Engineer: What surface does the antibody Fv cover on this target, a YgiT-type zinc finger protein from the Terrabacteria group?

Target: MFMNFEQEEKQLVNKLVTYSIELNGELILVENVPARVNEETGEQFFAPDVVERLQDIILGDEKPIDVRQVPVYEFRTVA

Starting design: VH: QVQLQQSGAELARPGASVKLSCKASGYTSTSLVIQWLKQRPGQGLEWIGAIDVNKDQAKFTQKFKDKATLTADKSSTTAYMQLSSLASEDSAVYYCARIDYSRGGADYWGQGTTLTVSS VL: QAVVTQESALTTSPGETVTLTCRSSTGALYGPPYVNWVQEKPDHLFTGLIGGTTNRLPGVPARFSGSLIGDKAALIITGAQTEDEAIYFCALINIVIWVFGGGTKLTVL

Analyst: It covers a helix and neighbouring strands, where hydrophobic side chains sit among polar and acidic ones. All structures and outcomes here are model predictions, and real binding may differ. Numbering is sequential along each chain. Binder residues carry HC (heavy chain) or LC (light chain); the rest are the target's.

Engineer: What do LC P32H and LC I95L do in the first trial?

Analyst: LC Pro32 rests against Tyr19, Gln44 and Phe46, and LC Ile95 against Tyr19, Leu54, Gln55 and Ile58. The variant is predicted to bind far worse, with no reliable placement on the target. Either replacement may spoil the fit around Tyr19.

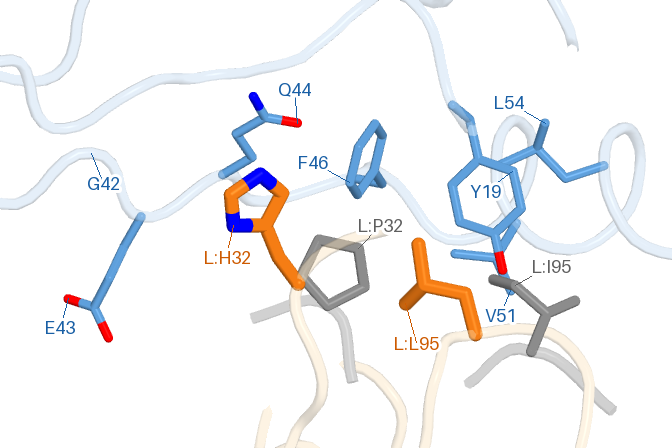
LC P32H and LC I95L near Tyr19, Phe46 and Leu54, with old side chains gray, new ones orange and target residues blue. In every panel, a dashed line is a polar contact in that particular model; the text counts only contacts that most of the models share.

Engineer: And HC S102V, LC Y34H and LC I97R?

Analyst: HC Ser102 grazes Pro48. LC Tyr34 contacts Met1 and Met3 and hydrogen-bonds to the Gln44 backbone, while LC Ile97 lies against Ile21 and Leu23. This comes out far behind in the prediction, without a dependable pose. Histidine may fall short of that backbone, and arginine brings charge to a hydrophobic patch.

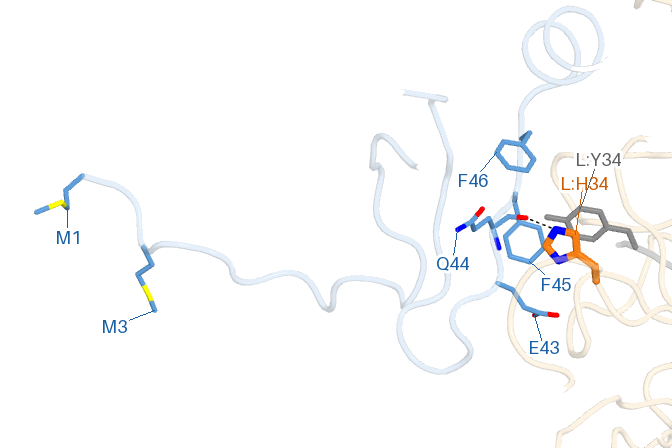
LC Y34H near Met1, Met3 and Gln44.

Engineer: What about HC Y101V, HC G104L and LC N36R?

Analyst: HC Tyr101 touches Phe2, Val51 and Gln55, hydrogen-bonding to the last. HC Gly104 skims Met1 and Phe2, and LC Asn36 has no consistent contact. The trio is predicted to bind better and becomes the current lead. HC Val101 keeps only Val51, HC Leu104 brushes Phe5, LC Arg36 finds no steady partner, and HC Ser31 gains Glu52. These contacts hardly explain the gain.

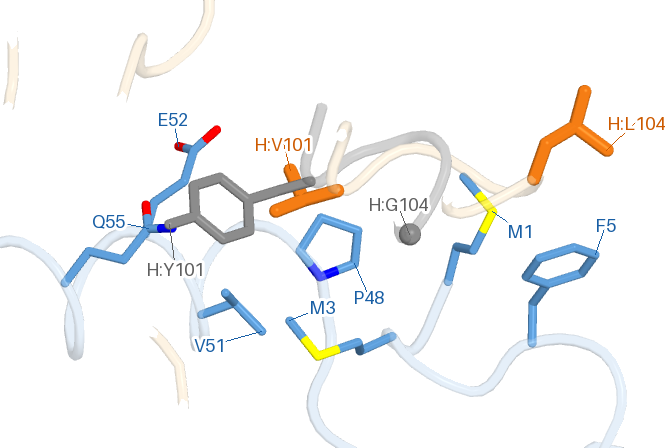
HC Y101V and HC G104L near Phe5, Val51 and Gln55.

Engineer: How do HC A50L and LC Y34R fare?

Analyst: HC Ala50 just reaches Leu59, and LC Tyr34 bonds to the Gln44 backbone. The pair falls far behind the current lead in the prediction, and its placement is uncertain. Leucine may crowd the interface, or flexible arginine may substitute poorly for a rigid ring.

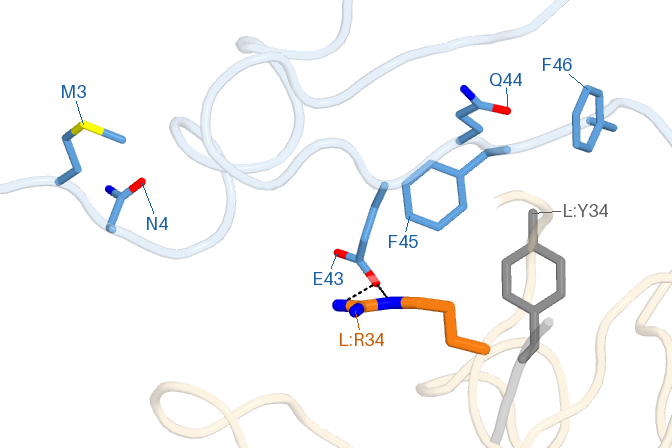
LC Y34R near Glu43, Gln44 and Phe46.

Engineer: Suppose HC V101Y restores the tyrosine, alongside LC V96I?

Analyst: HC Val101 touches Val51, and LC Val96 meets Gln55, Ile58 and Leu59. This design comes out ahead in the prediction, so both replacements carry forward. HC Tyr101 spans Pro48, Val51 and Glu52, LC Ile96 keeps the same partners, and LC Ile95 gains a backbone hydrogen bond to Gln55, although the HC Ser31 contact with Glu52 goes. Larger side chains may cover the helix better. Tyrosine's return also suggests that valine was not behind the earlier gain.

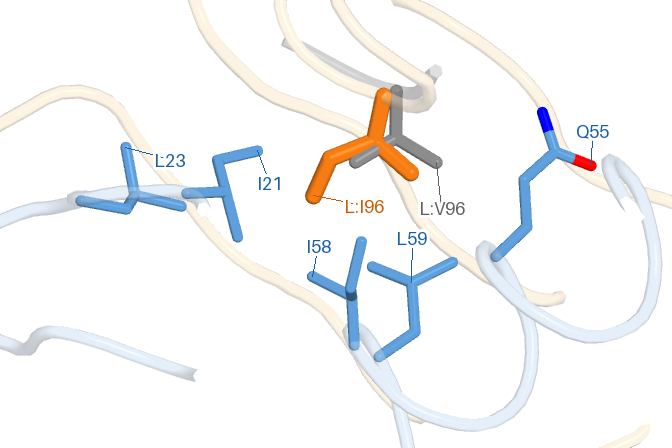
LC V96I near Gln55, Ile58 and Leu59.

Engineer: What happens with HC V33N and HC A58R?

Analyst: HC Val33 leans on Leu59, which HC Ala58 only grazes. Predicted binding is much worse, and no convincing pose emerges. Polar or charged groups probably make poor neighbours for that leucine.

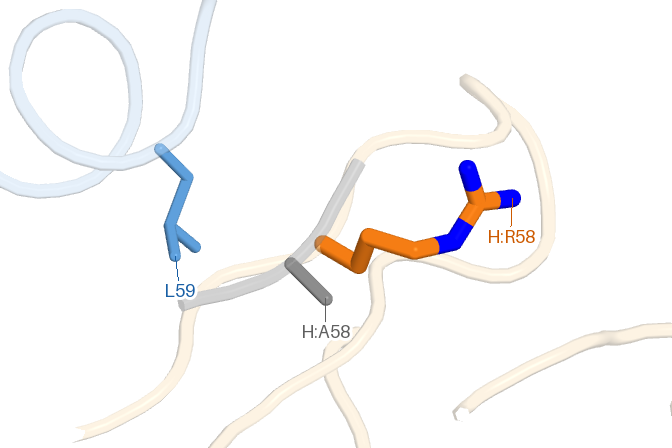
HC A58R near Leu59, with the variant laid onto the earlier design's pose.

Engineer: And HC Y101N with LC Y30A?

Analyst: HC Tyr101 covers Pro48, Val51 and Glu52. LC Tyr30 lies along Thr41 and Glu43, with a backbone-to-backbone hydrogen bond to Gln44. The variant is predicted to bind worse. HC Asn101 loses Glu52, while LC Ala30 only skims the strand and loses its bond. Both smaller residues cover less surface, which may account for it.

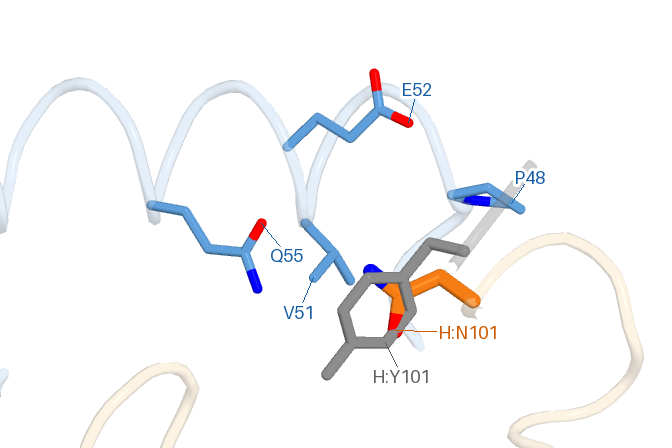
HC Y101N near Pro48, Val51 and Glu52.

Engineer: What of HC S31R, HC A50L and LC I95L?

Analyst: HC Ser31 brushes Glu52, and HC Ala50 brushes Leu59. LC Ile95 nestles among Tyr19, Phe46, Leu54, Gln55 and Ile58. The prediction puts this far behind, with no trustworthy pose. Both leucines appeared in earlier large losses, so poor steric fit is plausible, though neither is tested alone.

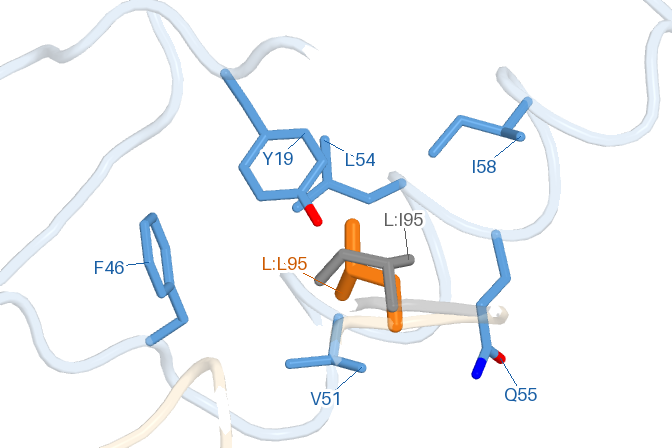
LC I95L among Tyr19, Phe46, Leu54 and Ile58.

Engineer: How about LC Y30D, LC G31K and LC I97L?

Analyst: LC Tyr30 holds the strand from Thr41 to Gln44, LC Gly31 grazes Gln44, and LC Ile97 contacts Ile21 and Leu23. Together the replacements come out behind in the prediction. All three new residues make only glancing contact, and the backbone bond to Gln44 disappears. Glu43 may repel the aspartate, and leucine's different branching may loosen the hydrophobic fit.

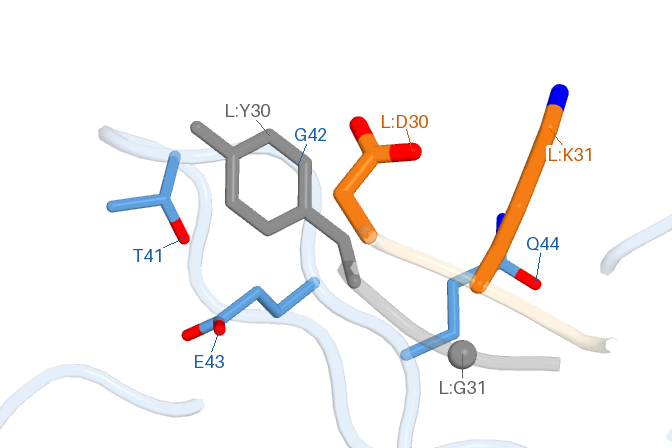
LC Y30D and LC G31K near Thr41, Glu43 and Gln44.

Engineer: What do LC G31L and LC P32T give?

Analyst: LC Gly31 lightly touches Gln44, and LC Pro32 sits against Tyr19 and Phe46. They are predicted to bind far worse. LC Leu31 reaches Phe45, but LC Thr32 has no stable contact, LC Tyr30 leaves Thr41 and Glu43, and LC Tyr34 loses its Gln44 bond. Glycine and proline probably set this loop's shape.

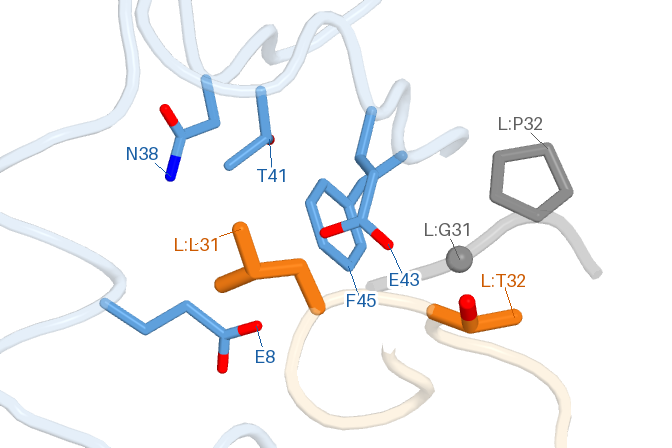
LC G31L and LC P32T near Thr41, Glu43 and Phe45, with the old binder laid onto the new pose.

Engineer: And LC P32K with LC I95F?

Analyst: LC Pro32 and LC Ile95 share Tyr19 and Phe46, and the isoleucine also meets Leu54, Gln55 and Ile58. In the prediction, this pair lands far behind. LC Lys32 merely brushes Gln44, and LC Phe95 gains Val51 but loses Ile58. Giving up proline's contact with both rings may be costly, as may the bulkier phenylalanine.

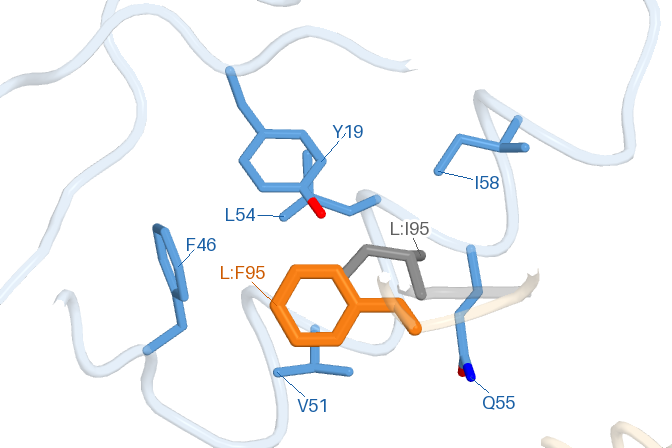
LC I95F among Tyr19, Phe46, Val51 and Ile58.

Engineer: What about HC S31K and LC Y30V?

Analyst: HC Ser31 only skims Glu52, while LC Tyr30 contacts Thr41 and Glu43 and bonds to Gln44. This variant is predicted to bind better and takes over as the current lead. HC Lys31 lies against Glu52, hydrogen-bonds to its backbone and forms a salt bridge with Asp56. LC Val30 touches Gly42 and Glu43 and keeps the Gln44 bond. Lysine likely suits the acidic helix face and valine the strand, but their contributions can't be separated.

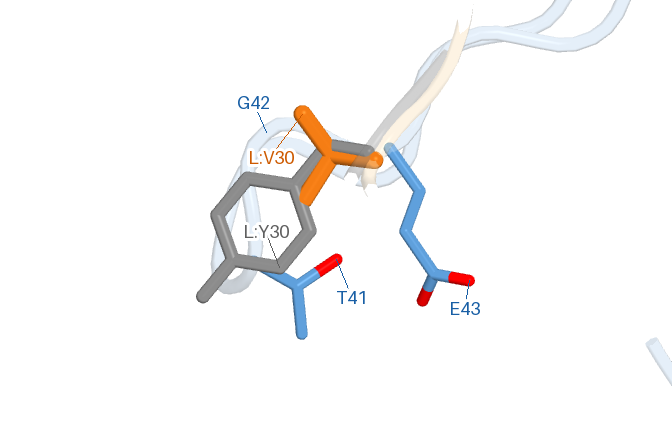
LC Y30V near Thr41, Gly42 and Glu43.

Engineer: How does a trial of HC D52K, LC P32W and LC I97W go?

Analyst: HC Asp52 sits near the like-charged Asp56. LC Pro32 meets Tyr19 and Phe46, and LC Ile97 meets Ile21 and Leu23. The design comes out far behind in the prediction, with no settled pose. Two bulky tryptophans could overwhelm any benefit from reversing the charge.

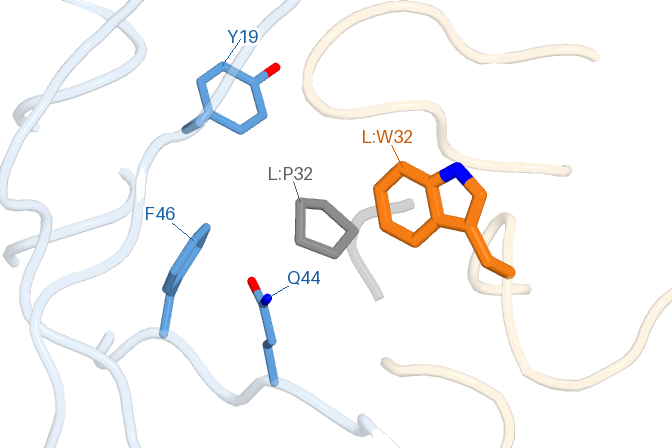
LC P32W near Tyr19, Gln44 and Phe46, with the variant laid onto the earlier design's pose.

Engineer: And HC K31R, LC V30Y and LC N94Y?

Analyst: HC Lys31 engages Glu52 and Asp56, and LC Val30 bonds to Gln44. LC Asn94 hydrogen-bonds to Tyr19 and contacts it and Ile21. The three are predicted to bind worse. HC Arg31 forms salt bridges with both acids and bonds to Gln55, but the Gln44 bond shifts to LC Gly31, and LC Tyr94 keeps only a backbone bond to Tyr19. Lost light-chain fit may outweigh the added salt bridge.

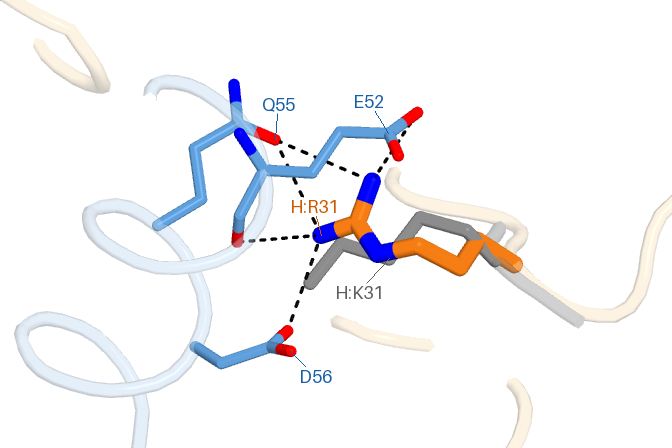
HC K31R near Glu52, Gln55 and Asp56.

Engineer: What follows from HC D52I, LC G31V and LC P32G?

Analyst: HC Asp52 neighbours Asp56, LC Gly31 grazes Gln44, and LC Pro32 rests on Tyr19 and Phe46. A far worse binder is predicted, with no credible placement. Disturbing the glycine-proline pair may distort the loop, so the effect of removing the aspartate stays unknown.

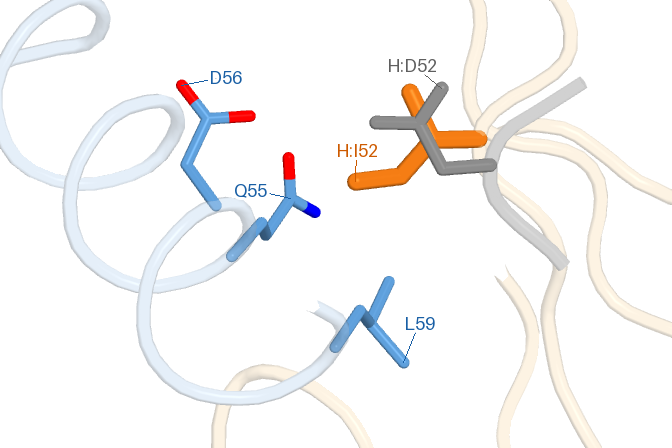
HC D52I near Gln55, Asp56 and Leu59.

Engineer: What about LC G31A and LC I97E?

Analyst: LC Gly31 skims Gln44, and LC Ile97 covers Ile21 and Leu23. This comes out far behind in the prediction. LC Ala31 brushes Phe46 and LC Glu97 hardly reaches Ile21, while LC Val30 loses its Gln44 bond and LC Pro32 loses Tyr19. Glutamate likely suits the hydrophobic patch poorly, and even a methyl group may shift the loop.

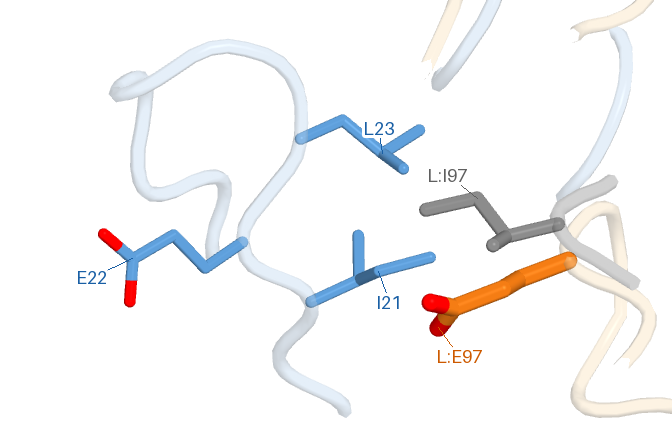
LC I97E near Ile21, Glu22 and Leu23.

Engineer: Which design is best overall?

Analyst: The one carrying HC S31K, HC G104L, LC Y30V, LC N36R and LC V96I. It is predicted to bind far better than the start, with a confidently modelled interface.

Final design: VH: QVQLQQSGAELARPGASVKLSCKASGYTSTKLVIQWLKQRPGQGLEWIGAIDVNKDQAKFTQKFKDKATLTADKSSTTAYMQLSSLASEDSAVYYCARIDYSRLGADYWGQGTTLTVSS VL: QAVVTQESALTTSPGETVTLTCRSSTGALVGPPYVRWVQEKPDHLFTGLIGGTTNRLPGVPARFSGSLIGDKAALIITGAQTEDEAIYFCALINIIIWVFGGGTKLTVL

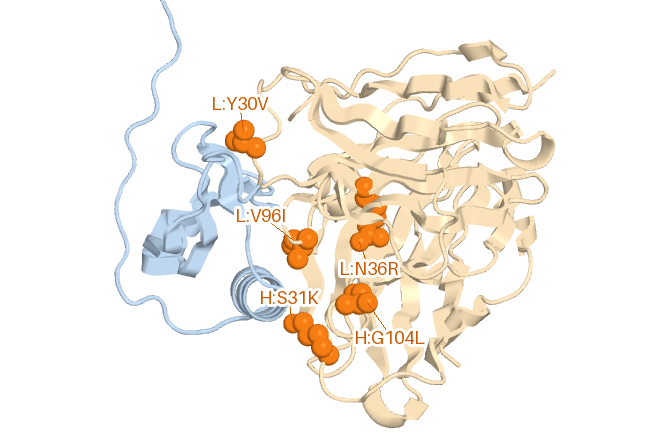
The whole final complex, target pale blue and binder pale orange, with side chains that differ from the start as orange spheres.

Engineer: So what does this target want from a binder?

Analyst: The predictions favor branched hydrophobic side chains on the patch formed by Ile21, Leu23, Leu54, Ile58 and Leu59: LC Ile95, LC Ile96, LC Ile97 and HC Val33. On the helix, they favor HC Lys31 and HC Lys55 pairing with Asp56, and HC Tyr101 across Pro48, Val51 and Glu52. Along the strands, they favor LC Val30 and LC Tyr34 bonding to the Gln44 backbone, LC Gly31 and LC Pro32 left intact, and LC Asn94 against Tyr19.

They disfavor charge or bulky rings on the hydrophobic patch, leucine in place of HC Ala50 or those isoleucines tested, and changes to the glycine-proline pair. Since every trial combines replacements, these preferences remain inferences.